# A nanobody against ribosomal protein S18-alanine N-acetyltransferase

The target was ribosomal protein S18-alanine N-acetyltransferase from Actinomycetota.

Target sequence: MITIKPEVREMAAVDVDQVYAIEASAHVTPWSRLTFQREIANKRHNICLVAEVGESVVGFVCLYHVLDEGHVTNIAVAAPYQNKGIATRLMLEAVERVVKRGIKRLTLEVRKSNTKAQYLYIKFGFKMSGLRKAYYTDNREDALVFWTGDISDGNYQRLFKEIREGLDDRE

Starting nanobody, numbered sequentially along the chain rather than by an antibody scheme: QVQLVESGGGLVQVGGSLRLSCVVSGSTDTITIIGWYRQAPGKRREMVADILYNGVTDYAGSVKGRFTISRDNAKKTSYLQMNNVKPEDTGVYYCRLVSVDGYWGQGTQVTVSS

Predicted starting complex, target first:
């Protein structure tokens, strides 16, 4: 049995080609390389992380934040590395960083059909707060709008610890 | 305020079958995961299986192929069908909405005997 132990670090310009390859394979309407470069450059409002296994980038997450709110804007894991806890590791690292920046709540949109992402988000304490009909232009699919509660409070921090411990037990 | 009540536990012989039920009461979101967990004496509580609102499932490796989780959203009920049970399946079984705060209830006891 092979255990995957990724390293998570900040995304840099040199990562963009590998990140784009993951993005293009994971999403129907992918971000461009230029979009990733702009996200990396905006360090004031953006957090962009990559997961590495060996020398390979195998996943990434991007967030935008302003005031006390954060928005998970993009996350993907390369197909051979899916279902191995890498998205969970990326989210743990992202949440930890935004809590240190004073962010209190997270939000995102997710396709109604994207059950894998919904699983991940619900486990991280996101709850459905709305629905945007025909939000995705490629197939007019609805988006579920998810929000967390206060990610800095004791209840959320207990959930966060449980997620990390569960992941560590697998590795 | 949401409550989940487990039932259907009891004594079952090795290799036998048992079906557990979990009834959810109170106000709930429609986009939920119901999870089944178990705790053997002297061990930590562990995930057994969970099921997303639309029927997508996940299982602990120790029960995959032997247990089946299902849910009936109209009845607000989840079922855990336990087949080919083994002595290590003995414990108290709990259900919960995943990642919702709550006190662990009393659960339902499953005892596997030879």
């Amino acid at each position: 049995m092979i255990t995957i132990k990724p390293e998570v670090r900040e995304m840099a310009a040199v990562d963009v080609d590998q990140v784009y390859a993951i993005e293009a394979s994971a999403h129907v309407t992918p971000w461009s390389r230029l979009t990733f470069q702009r996200e990396i450059a905006n360090k004031r409002h953006n957090i962009c992380l990559v997961a590495e296994v060996g020398e390979s980038v195998v996943g990434f997450v991007c967030l935008y934040h302003v005031l006390d709110e954060g928005h998970v804007t993009n996350i993907a894991v390369a197909a051979p590395y899916q279902n191995k806890g890498i998205a969970t590791r990326l989210m743990l690292e992202a949440v930890e960083r935004v809590v240190k920046r004073g962010i209190k709540r997270l939000t995102l949109e997710v396709r109604k059909s994207n059950t894998k992402a919904q699983y991940l988000y619900i486990k991280f304490g996101f709850k459905m707060s709305g629905l945007r009909k025909a939000y995705y232009t490629d197939n007019r699919e609805d988006a579920l709008v998810f929000w967390t509660g206060d990610i800095s409070d004791g209840n959320y921090q207990r959930l966060f610890k449980e997620i990390r411990e569960g992941l560590d037990d697998r590795e | 305020q949401v409550q989940l009540v487990e039932s259907g536990g009891g004594l079952v012989q090795v290799g036998g079958s048992l079906r557990l039920s979990c009834v959810v009461s109170g106000s709930t979101d429609t986009i939920t995961i119901i999870g089944w967990y178990r705790q053997a004496p002297g061990k930590r509580r562990e995930m057994v299986a969970d099921i997303l609102y639309n029927g997508v499932t996940d299982y602990a490796g120790s029960v995959k192929g032997r247990f089946t989780i299902s849910r009936d959203n109209a009845k607000k009920t989840s079922y855990l069908q336990m087949n080919n049970v083994k002595p290590e399946d003995t414990g108290v079984y709990y259900c919960r909405l995943v990642s919702v705060d709550g006190y662990w209830g009393q659960g339902t006891q499953v005892t596997v005997s030879s």

All structures and changes in binding described here were computed, and none was measured at the bench.

## CDR1 and CDR3

The first mutant, combining Asp29Phe and Ile31Leu in CDR1, was predicted to be a far weaker binder than the starting design. Originally, Ile31 rested on target Met128 and Asp29 grazed target Lys127. The mutant could not be placed reliably on the target, so neither swap could be singled out, and the starting design remained the incumbent.

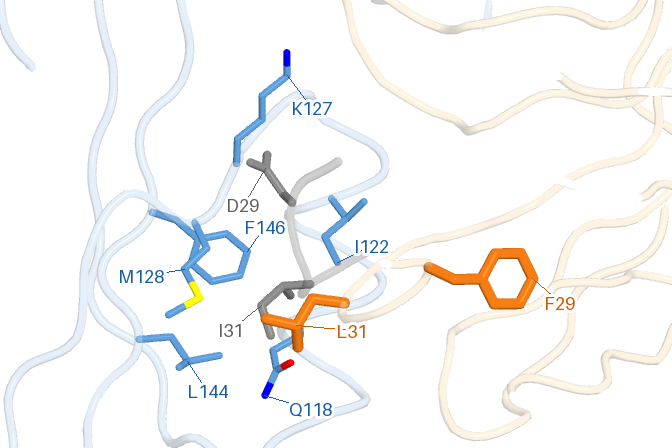
Asp29Phe and Ile31Leu, with old side chains in gray, new ones in orange, and target Gln118, Ile122, Lys127, Met128, Leu144 and Phe146 in blue. Only one of the repeated predictions is pictured each time, with dashes for its possible hydrogen bonds; a bond that most other predictions lack is treated as absent in the text.

The Val98Met mutant, in CDR3, showed improved predicted binding and became the incumbent. Valine had only brushed target Ile122 and Lys123, whereas methionine packed against that lysine. The longer, flexible side chain probably closed a gap, since the hydrocarbon stem of a lysine offers a useful nonpolar surface.

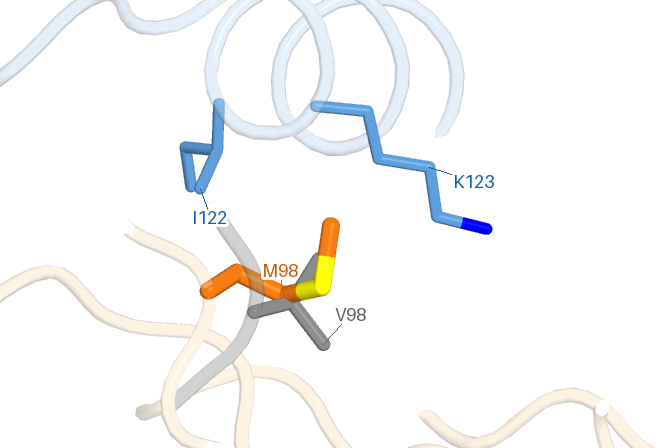
Val98Met with target Ile122 and Lys123.

Predicted binding deteriorated after Asp29Ser in CDR1, and the swap was dropped. In the new incumbent, Asp29 formed a salt bridge with target Lys127, while the short, neutral serine found no lasting partner. Elsewhere, binder Val56 lost its backbone hydrogen bond to target Tyr119, although binder Tyr53 and Asp58 gained packing on target Gln118 and Tyr119, respectively. Either lost polar contact may have contributed.

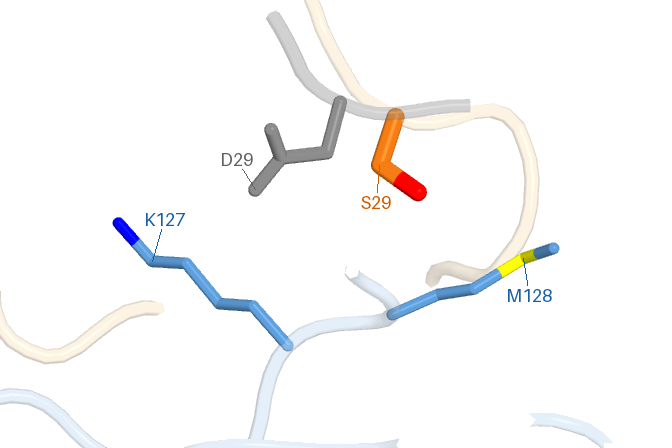
Asp29Ser with target Lys127 and Met128.

## The helix around target Tyr119

After Thr57Phe in CDR2, computed binding was on par with that of the incumbent, which stayed in place. Threonine had scarcely reached target Tyr119, and the phenyl ring made no persistent contact. Binder Asn54 gained a hydrogen bond and packing with target Thr115, while the backbone bond from binder Val56 to target Tyr119 disappeared. The side chain at 57 seemed to matter little.

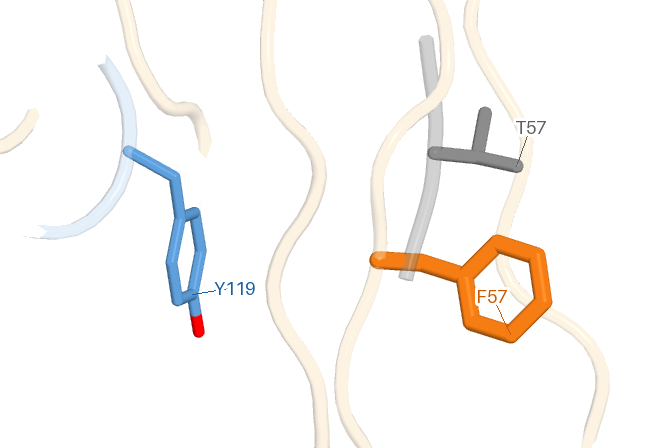
Thr57Phe with target Tyr119.

With Val56Tyr in CDR2 and Val100Ala in CDR3, the binder was expected to grip the target more tightly, and both swaps were carried forward. Val56 had lain against target Thr115 and Tyr119, with a backbone hydrogen bond to the latter. Tyrosine instead packed on target Lys116 and Tyr119, and binder Asp58 gained packing and a hydrogen bond with that same Tyr119. Alanine gave up the contacts of Val100 with target Gly125, Asn155 and Tyr156. A broad ring covering the helix was a plausible source of the gain, but this pair alone could not separate the two effects.

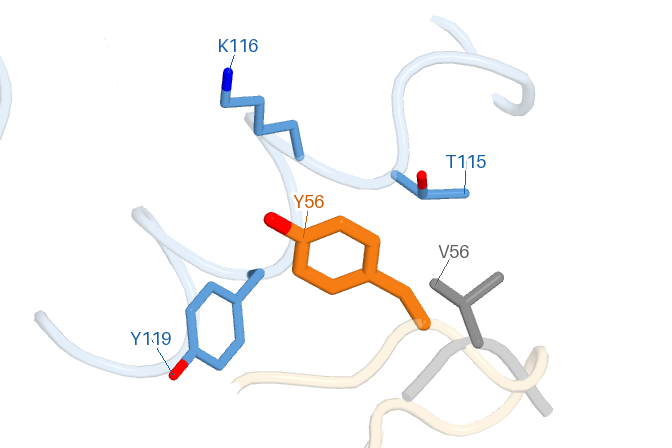
Val56Tyr with target Thr115, Lys116 and Tyr119.

Carrying Ile33Glu in CDR1, the binder formed a far weaker predicted interaction than the incumbent, so isoleucine stayed. Ile33 had sat against target Tyr119 and Ile122, and the mutant gave no trustworthy binding geometry. The likely difficulty was pressing a carboxylate, which is costly to strip of water, against aromatic and aliphatic side chains.

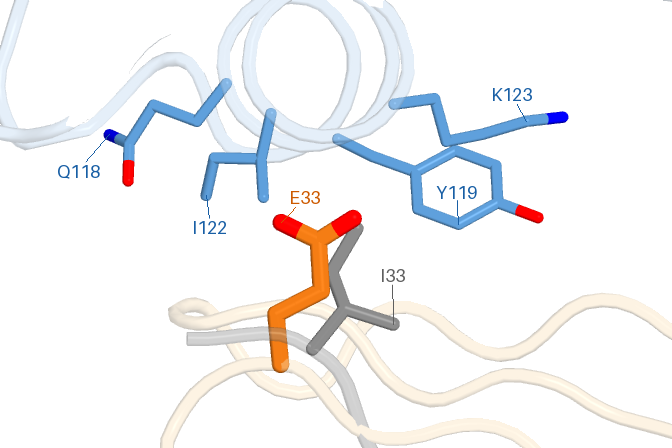
Ile33Glu laid onto the earlier design's pose, with target Gln118, Tyr119, Ile122 and Lys123.

The Tyr56Trp mutant was predicted to bind about as well as the incumbent and was not adopted. The indole kept tyrosine's contacts with target Lys116 and Tyr119 and also reached Thr115. Either large aromatic apparently covered this stretch of helix adequately, with no evident reward for the extra bulk.

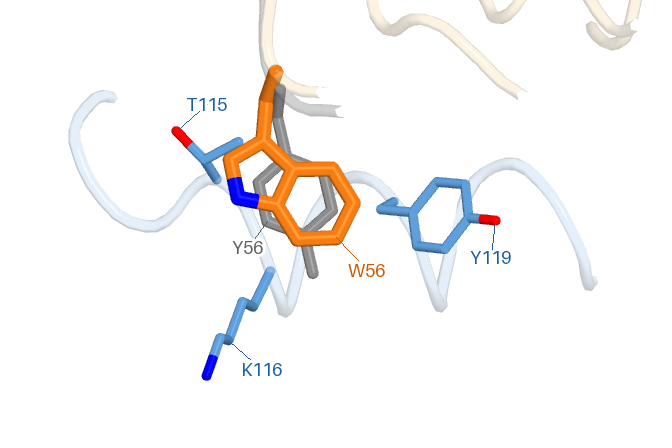
Tyr56Trp with target Thr115, Lys116 and Tyr119.

## The loop flanks and the central face

The Thr28Ile mutant, in CDR1, showed improved computed binding and became the incumbent. Neither threonine nor isoleucine touched the target consistently, so direct contacts did not explain the gain. Binder Met98 gained packing on target Ile122, while binder Asp29 lost its salt bridge to target Lys127. The swap may have changed how the nanobody settled on the helix, and in this setting the bridge appeared dispensable.

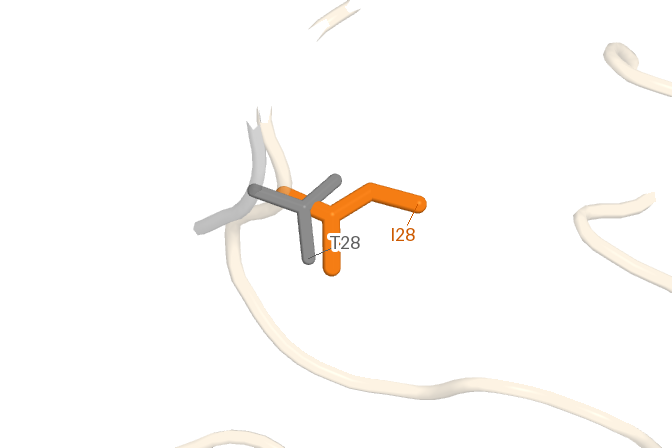
Thr28Ile, with no target residue near enough to be drawn.

Modelled binding deteriorated sharply after Asp101Lys in CDR3, and aspartate was retained. It had made only glancing contact with target Lys127 and Asn155, and lysine kept just the touch on Asn155. The salt bridge from binder Asp50 to target Lys123 was lost, as was the packing of binder Met98 on target Ile122. New packing of binder Leu52 on target Tyr119 and a bridge from binder Asp58 to target Arg170 did not compensate. Reversing a charge near a target lysine may have caused repulsion that shifted the wider interface.

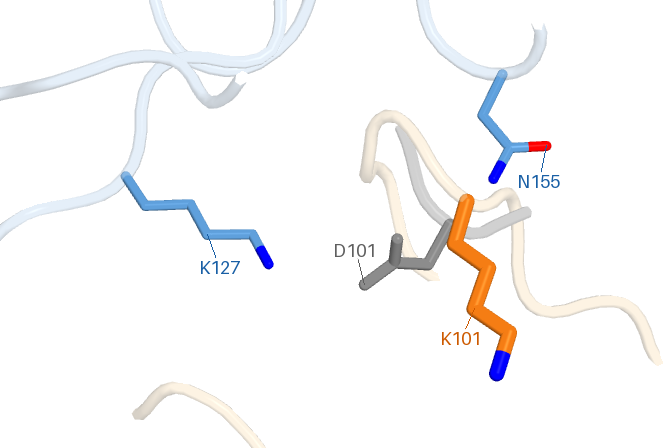
Asp101Lys with target Lys127 and Asn155.

After Ile31Tyr in CDR1 and Tyr56Thr in CDR2, predicted binding was worse than the incumbent's, and both were discarded. Tyr31 lay on target Met128 and Leu144, as isoleucine had. Tyr56 by now spanned target Thr115, Lys116 and Tyr119, but threonine held none of them. Binder Leu52 gained packing on target Tyr119, while binder Asp58 lost its hydrogen bond there and Met98 left target Ile122. The contacts pointed toward position 56, without isolating it.

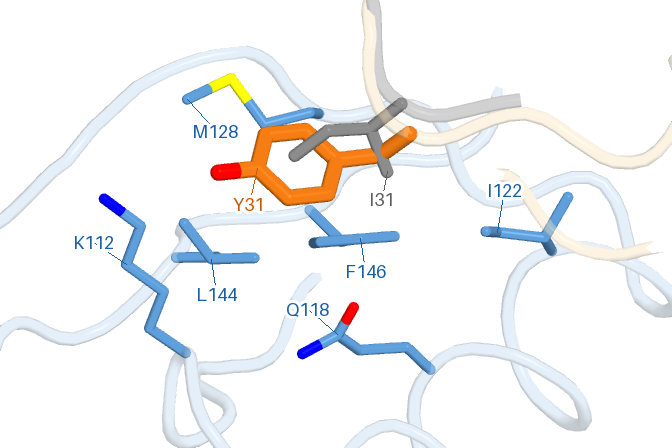
Ile31Tyr with target Lys112, Gln118, Ile122, Met128, Leu144 and Phe146.

With Asp50Glu in CDR2 and Ala100Tyr in CDR3, the binder was expected to hold the target more loosely, so the incumbent stood. Glutamate preserved aspartate's hydrogen bond and packing with target Tyr119 and its salt bridge to target Lys123. Ala100 rested on target Tyr156 in this incumbent, whereas tyrosine found no stable contact. Binder Asp29 regained target Lys127, and binder Met98 lost target Ile122. The ring may have been too bulky for its site, though the longer acid could also have carried a cost.

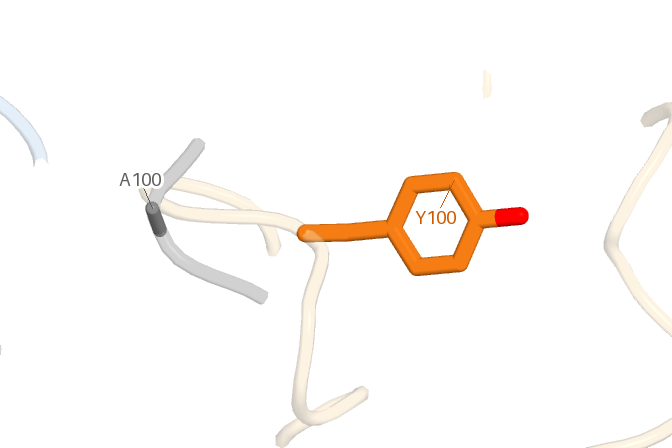
Ala100Tyr, with the old binder laid onto the new pose and no target residue near enough to be drawn.

Carrying Tyr56Gln, the binder made a far weaker modelled interaction, and the swap was rejected. Glutamine hydrogen-bonded to target Thr115 and still touched Tyr119, but no longer packed on Thr115 or Lys116. Binder Leu52 again gained contact with target Tyr119, while binder Asp58 lost its hydrogen bond to it and Met98 came off target Ile122. A flexible amide, even with a hydrogen bond of its own, seemed a poor substitute for a broad aromatic face.

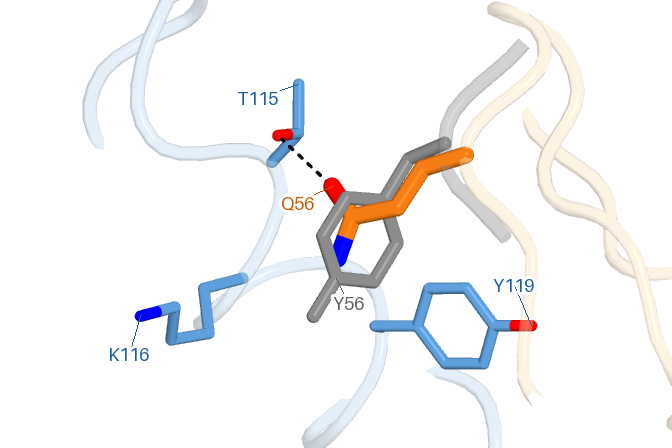
Tyr56Gln with target Thr115, Lys116 and Tyr119.

The Ala100Ile mutant was predicted to be a much weaker binder than the incumbent, so alanine stayed. Isoleucine lay against target Asn155 in place of Tyr156. As in the mutant containing Tyr100, binder Asp29 recovered its bridge to target Lys127 while binder Met98 lost target Ile122. That recurring exchange suggested that bulk at 100 displaced CDR3 from its preferred seat.

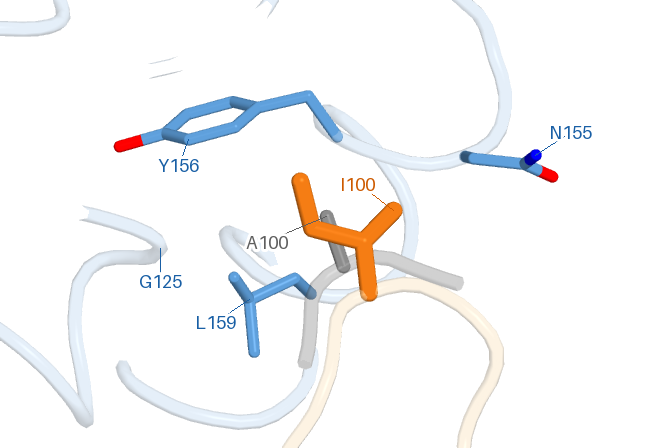
Ala100Ile with target Gly125, Asn155, Tyr156 and Leu159.

## CDR2 and the patch around target Met128

The Tyr53Gly mutant, in CDR2, showed greatly reduced predicted binding and was set aside. Tyrosine had hydrogen-bonded to target Gln118, and glycine offered nothing in its place. Neighbouring binder Leu52 also lost its packing on target Thr115. Besides removing a side chain, glycine may have made the loop too flexible to hold that neighbour in position.

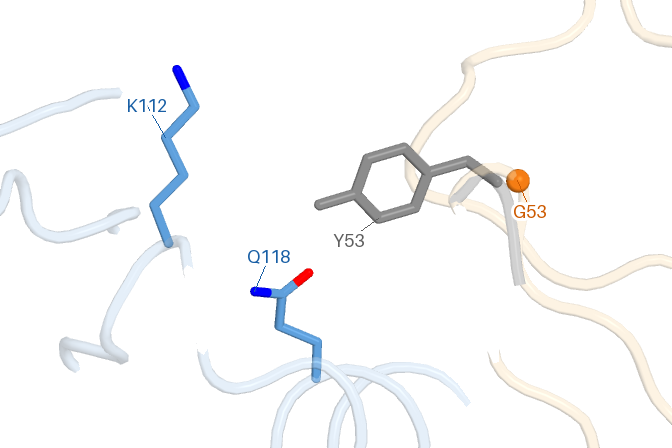
Tyr53Gly with target Lys112 and Gln118.

Computed binding fell steeply after Ile31Met in CDR1 and Asp58Phe in CDR2, and neither was kept. Methionine retained target Met128 but lost Leu144. Phenylalanine still lay against target Tyr119 but could not supply aspartate's hydrogen bond. Binder Tyr56 also came away from target Lys116 and Tyr119, and binder Asp50 lost its bridge to target Lys123. The new ring may have crowded its CDR2 neighbours, though neither swap was tested alone.

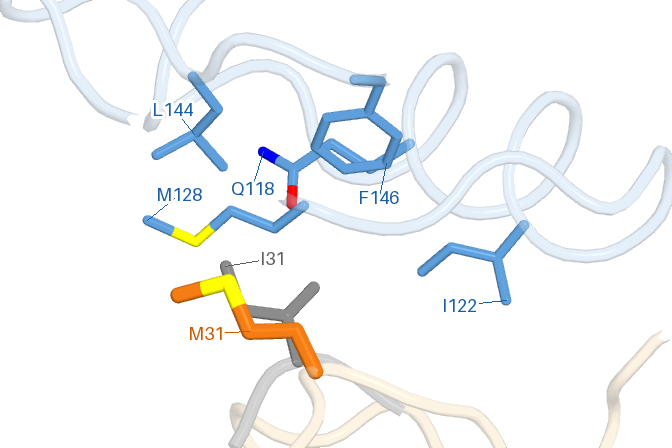
Ile31Met with target Gln118, Ile122, Met128, Leu144 and Phe146.

After Tyr56Val, which restored the starting residue, predicted binding was far worse than the incumbent's, and tyrosine was retained. Valine touched target Tyr119 but missed Thr115 and Lys116. Binder Asp58 lost its hydrogen bond to target Tyr119, and binder Met98 lost target Ile122. This reversion isolated the value of Tyr56 in the incumbent and suggested that its ring also supported contacts beyond its own.

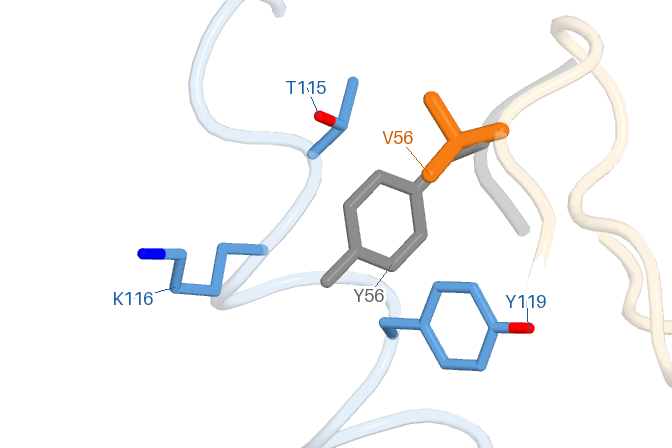
Tyr56Val with target Thr115, Lys116 and Tyr119.

## The interface as a whole

The best design carried Thr28Ile, Val56Tyr, Val98Met and Val100Ala. It was predicted to bind far better than the start, with a confidently modelled interface.

Final sequence: QVQLVESGGGLVQVGGSLRLSCVVSGSIDTITIIGWYRQAPGKRREMVADILYNGYTDYAGSVKGRFTISRDNAKKTSYLQMNNVKPEDTGVYYCRLMSADGYWGQGTQVTVSS

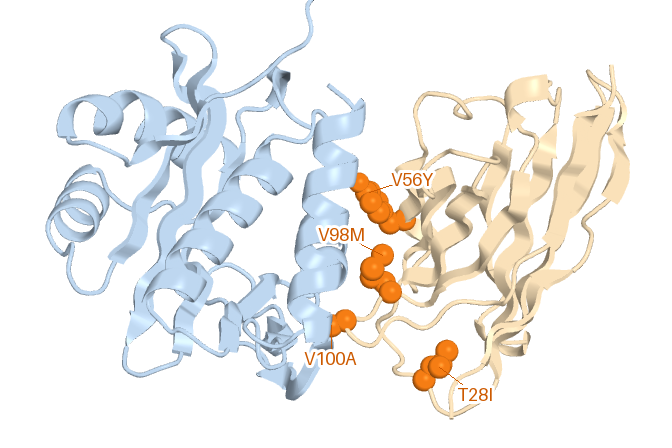
The final complex, with the target in pale blue, the binder in pale orange and side chains that differ from the start as orange spheres.

The predictions favored a binder that covered the target helix from Thr115 to Lys123. That meant a large aromatic at binder position 56, either tyrosine or tryptophan, nonpolar Ile33 against target Tyr119 and Ile122, and the long Met98 reaching target Ile122 and Lys123. Polar contacts complemented this packing. Binder Asp50 and Asp58 hydrogen-bonded to target Tyr119, with Asp50 also pairing with target Lys123. Binder Tyr53 engaged target Gln118, while binder Leu52 and Asn54 met target Thr115.

Beyond that helix, the favored design placed Ile31 on target Met128 and Leu144 and a small Ala100 on target Tyr156. Binder Arg44 and Arg96, never varied, paired with target Asp169 and Glu162, respectively. Binder Ile28 and Asp101 were preferred despite little or no direct contact, and aspartate fared better than serine at 29.

The predictions argued against an acid at binder position 33, a lysine at 101, glycine at 53, bulk at 100 and smaller nonaromatic residues at 56. A new hydrogen bond or salt bridge did not rescue mutants that also gave up packing on the central helix.